The binder covered a largely helical surface of a Streptococcus mutans type II toxin-antitoxin system toxin of the RelE/ParE family. One stretch of this surface was rich in aspartate and glutamate, while the adjoining stretch mixed lysines with aliphatic side chains.

Target sequence: MPMRFLRSMNYKVKFTQPAIDDLDDIYNYYETELSKLSADKVIKSLREATNLLTFSPEGGIDFNKRIGQEVIQGQSLKMFVAQQYLIFYIVVHSEVRIMRIISTKTNYMNELENLFKNFK

Starting antibody Fv: VH: QVQLVQSGAEVKKPGASVKVSCKASGYPFTKSSIHWVRQAPGQGLEWMGRINPRHGHTKYAPRLQDRVTMTRDTSTSTVYMELSSLRSEDTAVYYCARERRRSLEYWGQGTTVTVSS VL: DVVMTQSPLSLPVTLGQPASISCKSSQSLDNSYLPDDLNWFQQRPGQSPRRLIYEVSNRDSGVPDRFSGSGSGTDFTLKISRVEAEDVGVYYCMQGKQYPYTFGQGTRLEIK

Predicted starting complex, target first:
């Protein structure tokens, strides 16, 4: 039976090591500045936001088109905003790969090469 | 590569203090908390506390909070654990460990502290 | 404090056979926000502890896939599908849900 919510695709969401490190950095920031409970909440919210991509990975912003260049050569880099964070991802077959999770409050546009250099 | 290198073995008398160092390398020092865990001879593991090196904020095990002090020196990427009013039951190997994913990802080599008359 | 209780405390195993270690917490480790913060460490003779598994079931880099973790709430298990000689040592579970972090008593795995 088709799903009542118009989505039946089952993409698997996977985090790259840089994205895992980004989550650890975010956790440490909130645990230090607020509390362990606050850090747990923020990480859950970010993970829940990425879980939406299991159903609708095409809904994000085409970041290559938005900035007029390929940040990662040969990849269609997509992005969406969750709270104060930009979540960058690509889709390969039936897998969504979370590439980076970057604060909107940083000067990320001037750091694009450095932020994505490890993905060639 | 990540390394946590601890200071050498110590022999102390009851009532003295000991200060153990843990020098970190191979990662951004201020981005991970450092925990201290000890292990008495033939015994299990006991968590002593942690320090977040960004601001020096600490949490201590309640059982030890009156005797333990943790500090850091960001210029040398080193954390310190000081335990005062030593007793024979403080004889143990003391480990520092780096926190990742709310867990103790990487451990130092350990520092043996012996408290005897 | 959350009390962590391991069983068995001594585990003699024949090479190539499976091994299973239980860890029970005195309070639920359920976390409304993140996976249960239950960890497994291995301490080989004369060495520092090494993390094997975090968040119940995630193996650390370089940990062989014969190690697996499972469980939830108060009941957790570490399994070794085929014990090898290098697996000799003491295994500890640890909860990281709340301070102070607490460990189980340890399970000594030996080859019989």
């Amino acid at each position: 039976m088709p799903m009542r919510f118009l989505r039946s695709m089952n993409y698997k969401v996977k985090f790259t090591q840089p994205a895992i490190d980004d989550l650890d950095d975010i956790y440490n920031y909130y645990e230090t500045e607020l509390s362990k409970l606050s850090a747990d909440k923020v990480i859950k919210s970010l993970r829940e936001a990425t879980n939406l991509l299991t159903f609708s990975p095409e809904g994000g912003i085409d970041f290559n088109k938005r900035i007029g260049q390929e940040v990662i050569q040969g990849q269609s880099l997509k992005m969406f905003v969750a709270q104060q964070y930009l979540i960058f991802y690509i889709v390969v077959h039936s897998e969504v790969r979370i590439m980076r999770i970057i604060s909107t409050k940083t000067n990320y546009m001037n750091e694009l090469e450095n932020l994505f250099k490890n993905f060639k | 590569q990540v390394q946590l290198v601890q200071s050498g073995a110590e022999v102390k008398k009851p009532g003295a203090s000991v200060k153990v160092s843990c020098k970190a390398s191979g990662y951004p020092f201020t981005k991970s908390s450092i925990h201290w865990v000890r292990q008495a001879p033939g015994q299990g593991l006991e968590w002593m506390g942690r320090i977040n090196p960004r601001h020096g904020h600490t949490k201590y095990a309640p059982r030890l909070q009156d005797r333990v002090t943790m500090t850091r020196d960001t210029s040398t990427s080193t954390v310190y654990m000081e335990l005062s009013s030593l007793r024979s039951e403080d004889t143990a190997v003391y480990y520092c460990a780096r926190e990742r994913r709310r867990s103790l990802e990487y451990w130092g080599q350990g520092t043996t502290v012996t408290v005897s008359s | 404090d959350v009390v962590m209780t391991q069983s068995p405390l001594s585990l003699p195993v024949t090479l190539g056979q499976p091994a299973s270690i239980s860890c029970k917490s005195s309070q639920s480790l359920d976390n409304s926000y993140l996976p249960d913060d239950l960890n497994w460490f291995q301490q080989r003779p004369g060495q520092s502890p090494r993390r094997l598994i975090y968040e119940v079931s995630n193996r650390d880099s370089g940990v062989p896939d014969r190690f697996s973790g499972s469980g939830s709430g108060t009941d957790f298990t570490l399994k070794i599908s085929r014990v090898e000689a290098e697996d000799v040592g003491v295994y500890y579970c640890m909860q990281g849900k709340q301070y102070p972090y607490t460990f189980g008593q340890g399970t000594r795995l030996e080859i019989k």

All structures and binding changes came from computational prediction, and none was measured in the lab. Binder residues are marked HC (heavy chain) or LC (light chain) and numbered sequentially along each chain. Each round altered the parent, meaning the best design up to that point.

Our calculations indicated that LC Y101F disfavored complex formation with the target. In the parent, LC Tyr101 in CDR-L3 hydrogen-bonded to target Lys36. Phenylalanine kept the ring without the hydroxyl, but the variant could not be placed reliably on the target, so the decline could not be pinned on that bond. The starting design remained the parent.

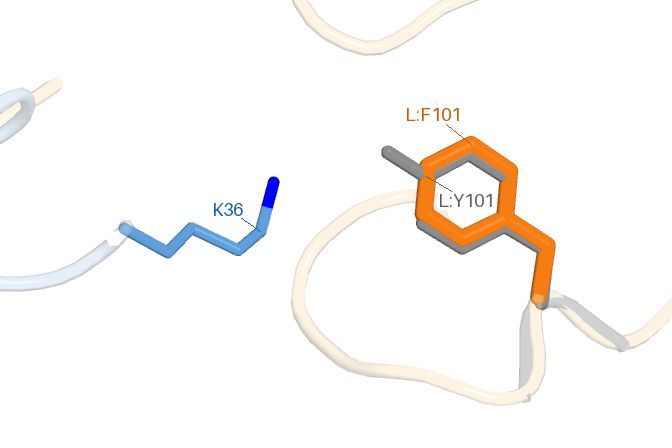
LC Y101F near target Lys36, overlaid on the parent's pose, with the old side chain gray, the new one orange and target residues blue. Only one of the repeated predictions is pictured each time, with dashes for its possible hydrogen bonds; the discussion ignores those that don't recur across predictions.

Consider LC Y33E, which lowered predicted affinity relative to the parent. LC Tyr33 in CDR-L1 had rested against target Leu37, Asp40, Lys41 and Lys44, whereas the variant had no dependable pose. A broad ring probably suited the leucine and the hydrocarbon stems of the lysines better than a carboxylate did. Tyrosine was kept.

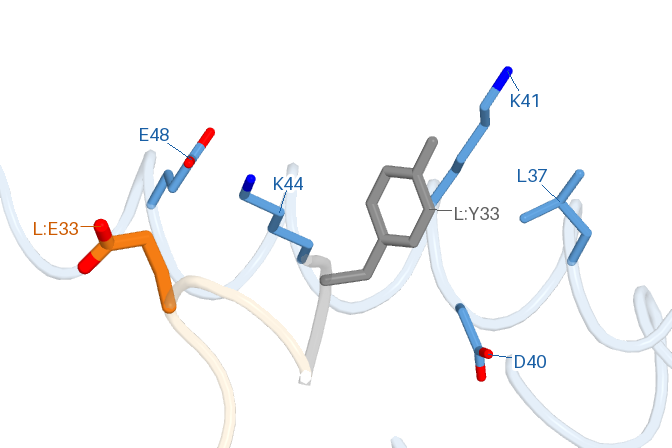
LC Y33E on the parent's pose, with target Leu37, Asp40, Lys41, Lys44 and Glu48.

LC Y33D was predicted to render the binder less potent at binding the target, and was dropped. Again the binding geometry was uncertain. With both acids falling short despite the nearby target lysines, the likely explanation was lost aromatic packing, perhaps compounded by repulsion from target Asp40.

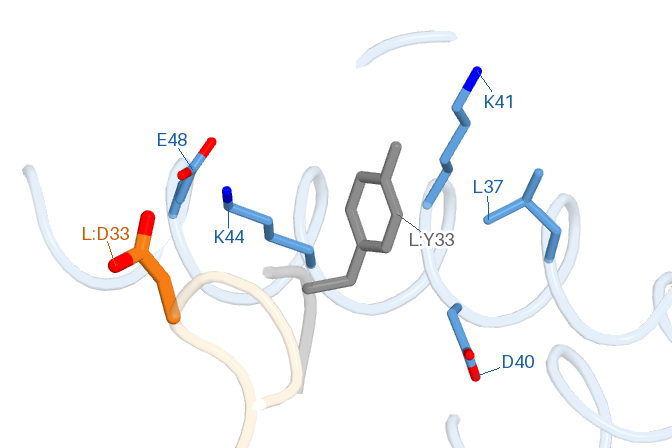
LC Y33D on the parent's pose, with target Leu37, Asp40, Lys41, Lys44 and Glu48.

Modeling suggested that, upon HC N52Y, the binder gained a great deal of affinity. HC Asn52 in CDR-H2 had hydrogen-bonded to target Thr32; tyrosine instead lay across target Asn28, Tyr29 and Thr32. New packing also appeared between HC Arg54 and target Tyr29, and between LC Tyr101 and target Lys36. The ring plausibly covered a patch of helix that asparagine was too small to span. This variant became the parent.

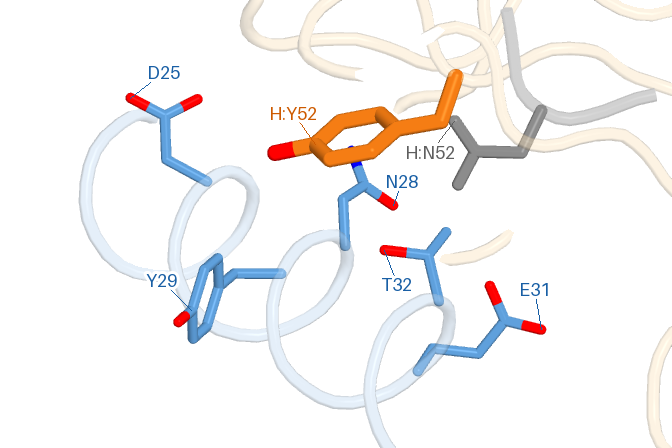
HC N52Y with target Asp25, Asn28, Tyr29, Glu31 and Thr32.

Relative to that parent, LC Y101L made the Fv a better predicted binder and was carried forward. Tyrosine had both packed against and hydrogen-bonded to target Lys36, which leucine only grazed. Meanwhile, HC Arg102 gained a salt bridge to target Asp40. The hydrogen bond was evidently dispensable in this background, and the smaller side chain may have let the neighboring CDR-H3 settle more favorably.

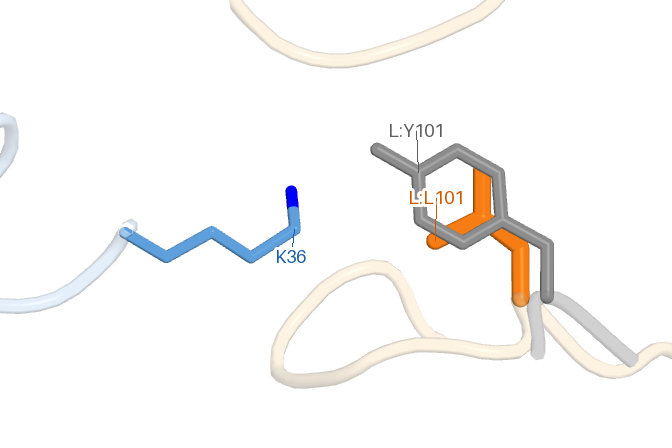
LC Y101L with target Lys36.

Our calculations indicated that HC R98K strongly disfavored complex formation. In the parent, HC Arg98 in CDR-H3 formed a salt bridge with target Asp21; lysine held no consistent contact. Also lost were HC Tyr52 packing against target Tyr29, the HC His57 hydrogen bond to target Glu33, and the HC Arg102 bridge to target Asp40. Positive charge alone seemed insufficient without arginine's reach and forked guanidinium group. The parent stood.

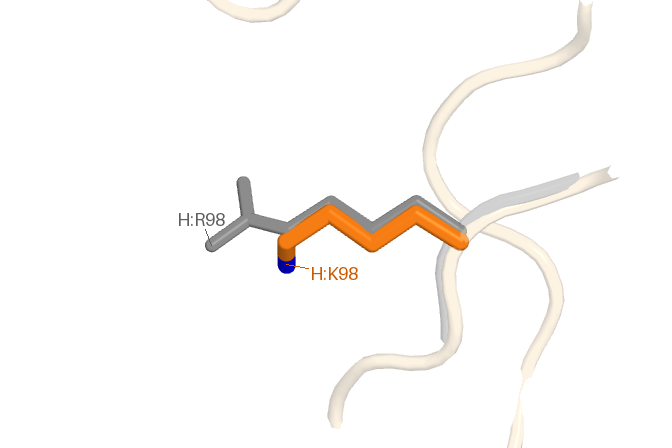
HC R98K, with the parent overlaid on the variant's pose.

Consider HC R98N: computed affinity fell far below the parent's, and the substitution was set aside. Asparagine gave up the salt bridge to target Asp21 and found no lasting partner. Short and neutral, it presumably could neither reach the carboxylate nor complement its charge.

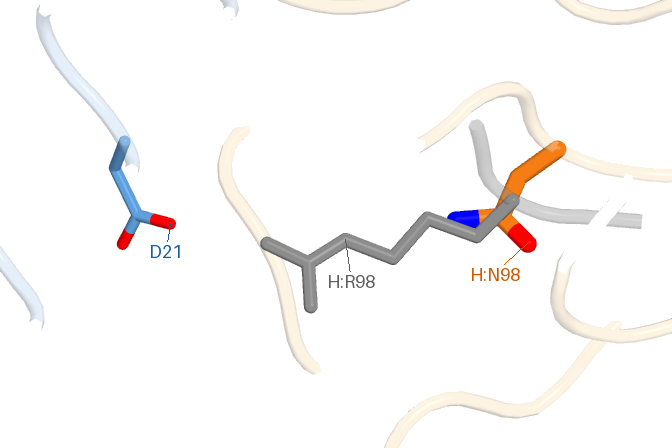
HC R98N with target Asp21.

LC S32K was predicted to render the binder more potent at binding the target, and it joined the parent. This CDR-L1 position made only glancing contact with target Lys44, whether as serine or as lysine, so the contacts did not explain the gain.

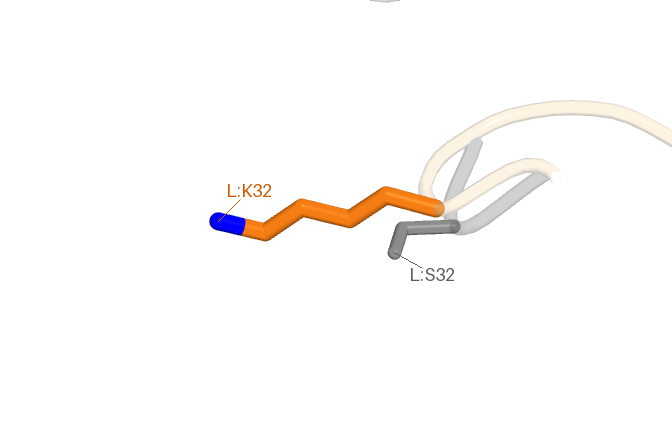
The old and new side chains of LC S32K.

Modeling suggested that, upon HC K31Y, the binder retained about the same affinity. HC Lys31 in CDR-H1 had packed against target Asp21 and Asp25 and formed a salt bridge with target Asp22, but sat near the like charge of target Arg100. Tyrosine packed against all three aspartates, kept a backbone hydrogen bond with target Asp25, and added hydrogen bonds to target Arg100 and, through its backbone, target Asn28. Separately, HC Arg100 gained a bridge to target Asp24. These gains may simply have offset the lost ion pair. Lysine stayed.

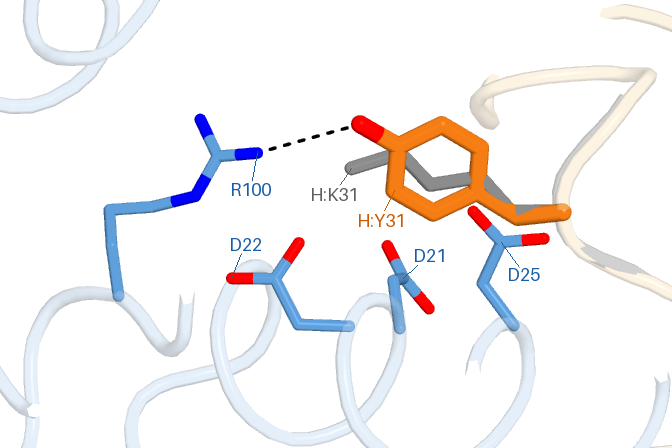
HC K31Y with target Asp21, Asp22, Asp25 and Arg100.

Relative to the parent, HC R50S made the Fv a far poorer predicted binder. HC Arg50 in CDR-H2 had formed a salt bridge with target Glu31, while serine made no persistent contact. HC Tyr52 also lost its packing against target Tyr29 and Thr32, and HC Arg100 its hydrogen bond to the backbone of target Gln17. The bridge probably helped hold the surrounding interface in register, and arginine was retained.

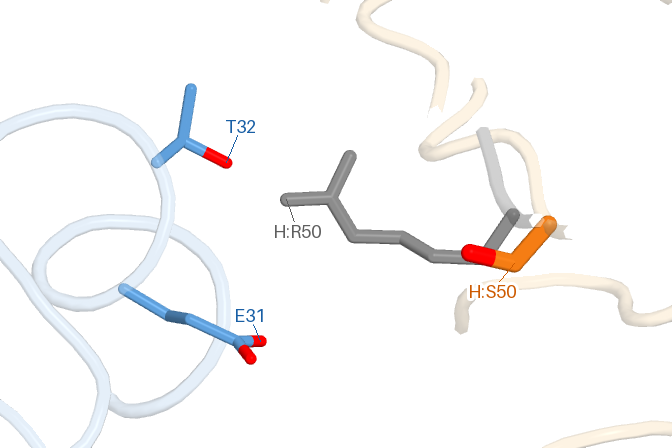
HC R50S with target Glu31 and Thr32.

Our calculations indicated that the reversion HC Y52N disfavored complex formation. In this parent, tyrosine hydrogen-bonded to the side chain and backbone of target Asp25 and covered target Asn28, Tyr29 and Thr32. Asparagine engaged only Thr32. HC Lys31 lost its backbone bond with target Asp25, and HC His55 its packing against target Tyr29. This supported the inference that the ring's span mattered, and tyrosine stayed.

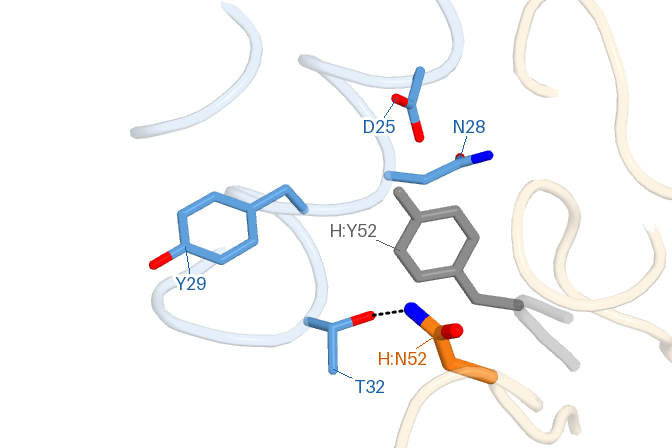
HC Y52N with target Asp25, Asn28, Tyr29 and Thr32.

Consider HC R98Y, which lowered predicted affinity and left the parent unchanged. Tyrosine put no stable contact in place of the bridge to target Asp21. HC Arg100 lost its hydrogen bonds to target Gln17, although HC Ser32 gained one to target Asn28. The penalty was milder than with lysine or asparagine, but all three substitutions pointed to the value of that bridge.

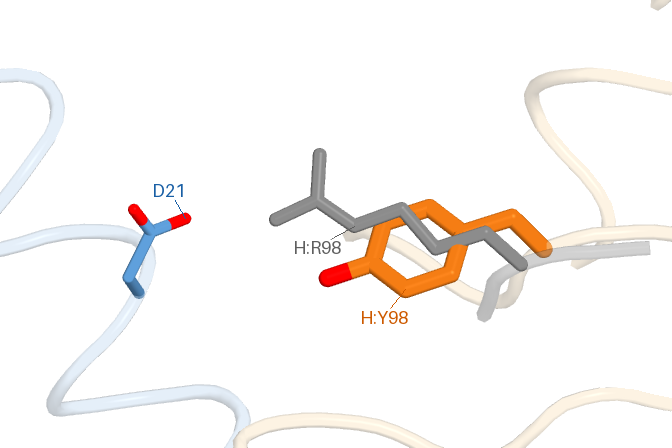
HC R98Y with target Asp21.

HC P28R was predicted to render the binder less potent at binding the target, and was not kept. HC Pro28 in CDR-H1 had leaned on target Asp21, whereas arginine found no steady partner. HC Lys31 lost its packing against target Asp21, its bridge to Asp22 and its backbone bond with Asp25. New contacts from HC Lys31, HC Arg50 and HC Arg100 to target Asn28, Thr32 and Asp24, respectively, apparently did not compensate. Proline's rigidity may have shaped the loop to fit the helix.

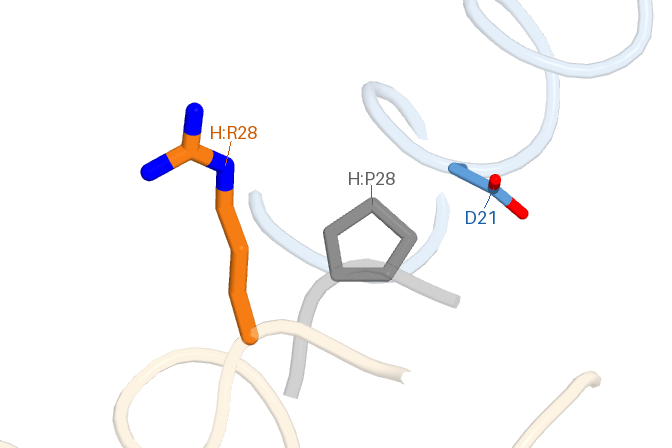
HC P28R with target Asp21.

Modeling suggested that, upon LC L101E, the binder roughly retained its affinity. Glutamate formed a salt bridge with target Lys36, which leucine had only brushed. The cost of stripping water from both charges may have canceled the benefit of pairing them. Leucine was kept.

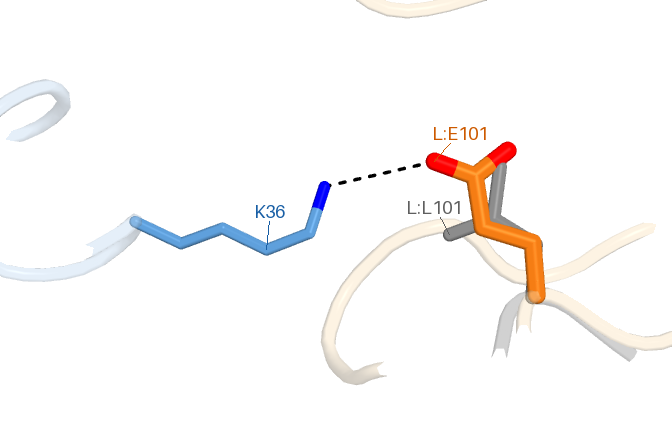
LC L101E with target Lys36.

The top-ranked design of the series carried HC N52Y + LC S32K + LC Y101L. It was predicted to bind far better than the starting design, with a confidently modeled interface.

Final sequence: VH: QVQLVQSGAEVKKPGASVKVSCKASGYPFTKSSIHWVRQAPGQGLEWMGRIYPRHGHTKYAPRLQDRVTMTRDTSTSTVYMELSSLRSEDTAVYYCARERRRSLEYWGQGTTVTVSS VL: DVVMTQSPLSLPVTLGQPASISCKSSQSLDNKYLPDDLNWFQQRPGQSPRRLIYEVSNRDSGVPDRFSGSGSGTDFTLKISRVEAEDVGVYYCMQGKQYPLTFGQGTRLEIK

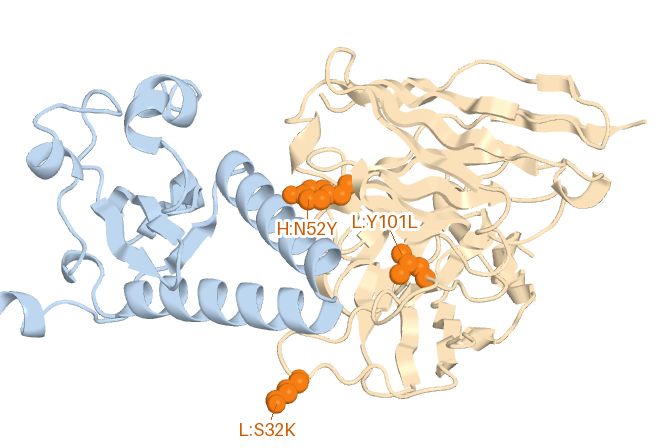
The whole final complex, with the target pale blue, the binder pale orange, and the side chains of HC N52Y + LC S32K + LC Y101L as orange spheres.

Along the target's acidic stretch, the predictions favored well-placed arginines: HC Arg98 against target Asp21 and HC Arg50 against target Glu31. They also favored two aromatic contacts, HC Tyr52 across target Asn28, Tyr29 and Thr32, and LC Tyr33 across target Leu37, Asp40, Lys41 and Lys44. Proline was preferred to arginine at HC position 28, and lysine to serine at LC position 32, the latter for no evident structural reason.

Other positions allowed some choice. HC position 31 accepted lysine or tyrosine. LC position 101 did about equally well with leucine or glutamate, although phenylalanine had fared worse than tyrosine in the starting background. The predictions argued against acids at LC position 33, asparagine at HC position 52, and giving up either anchoring arginine, even for lysine at HC position 98. Complementary charge alone was an unreliable guide on this surface, where reach and packing appeared to matter as well.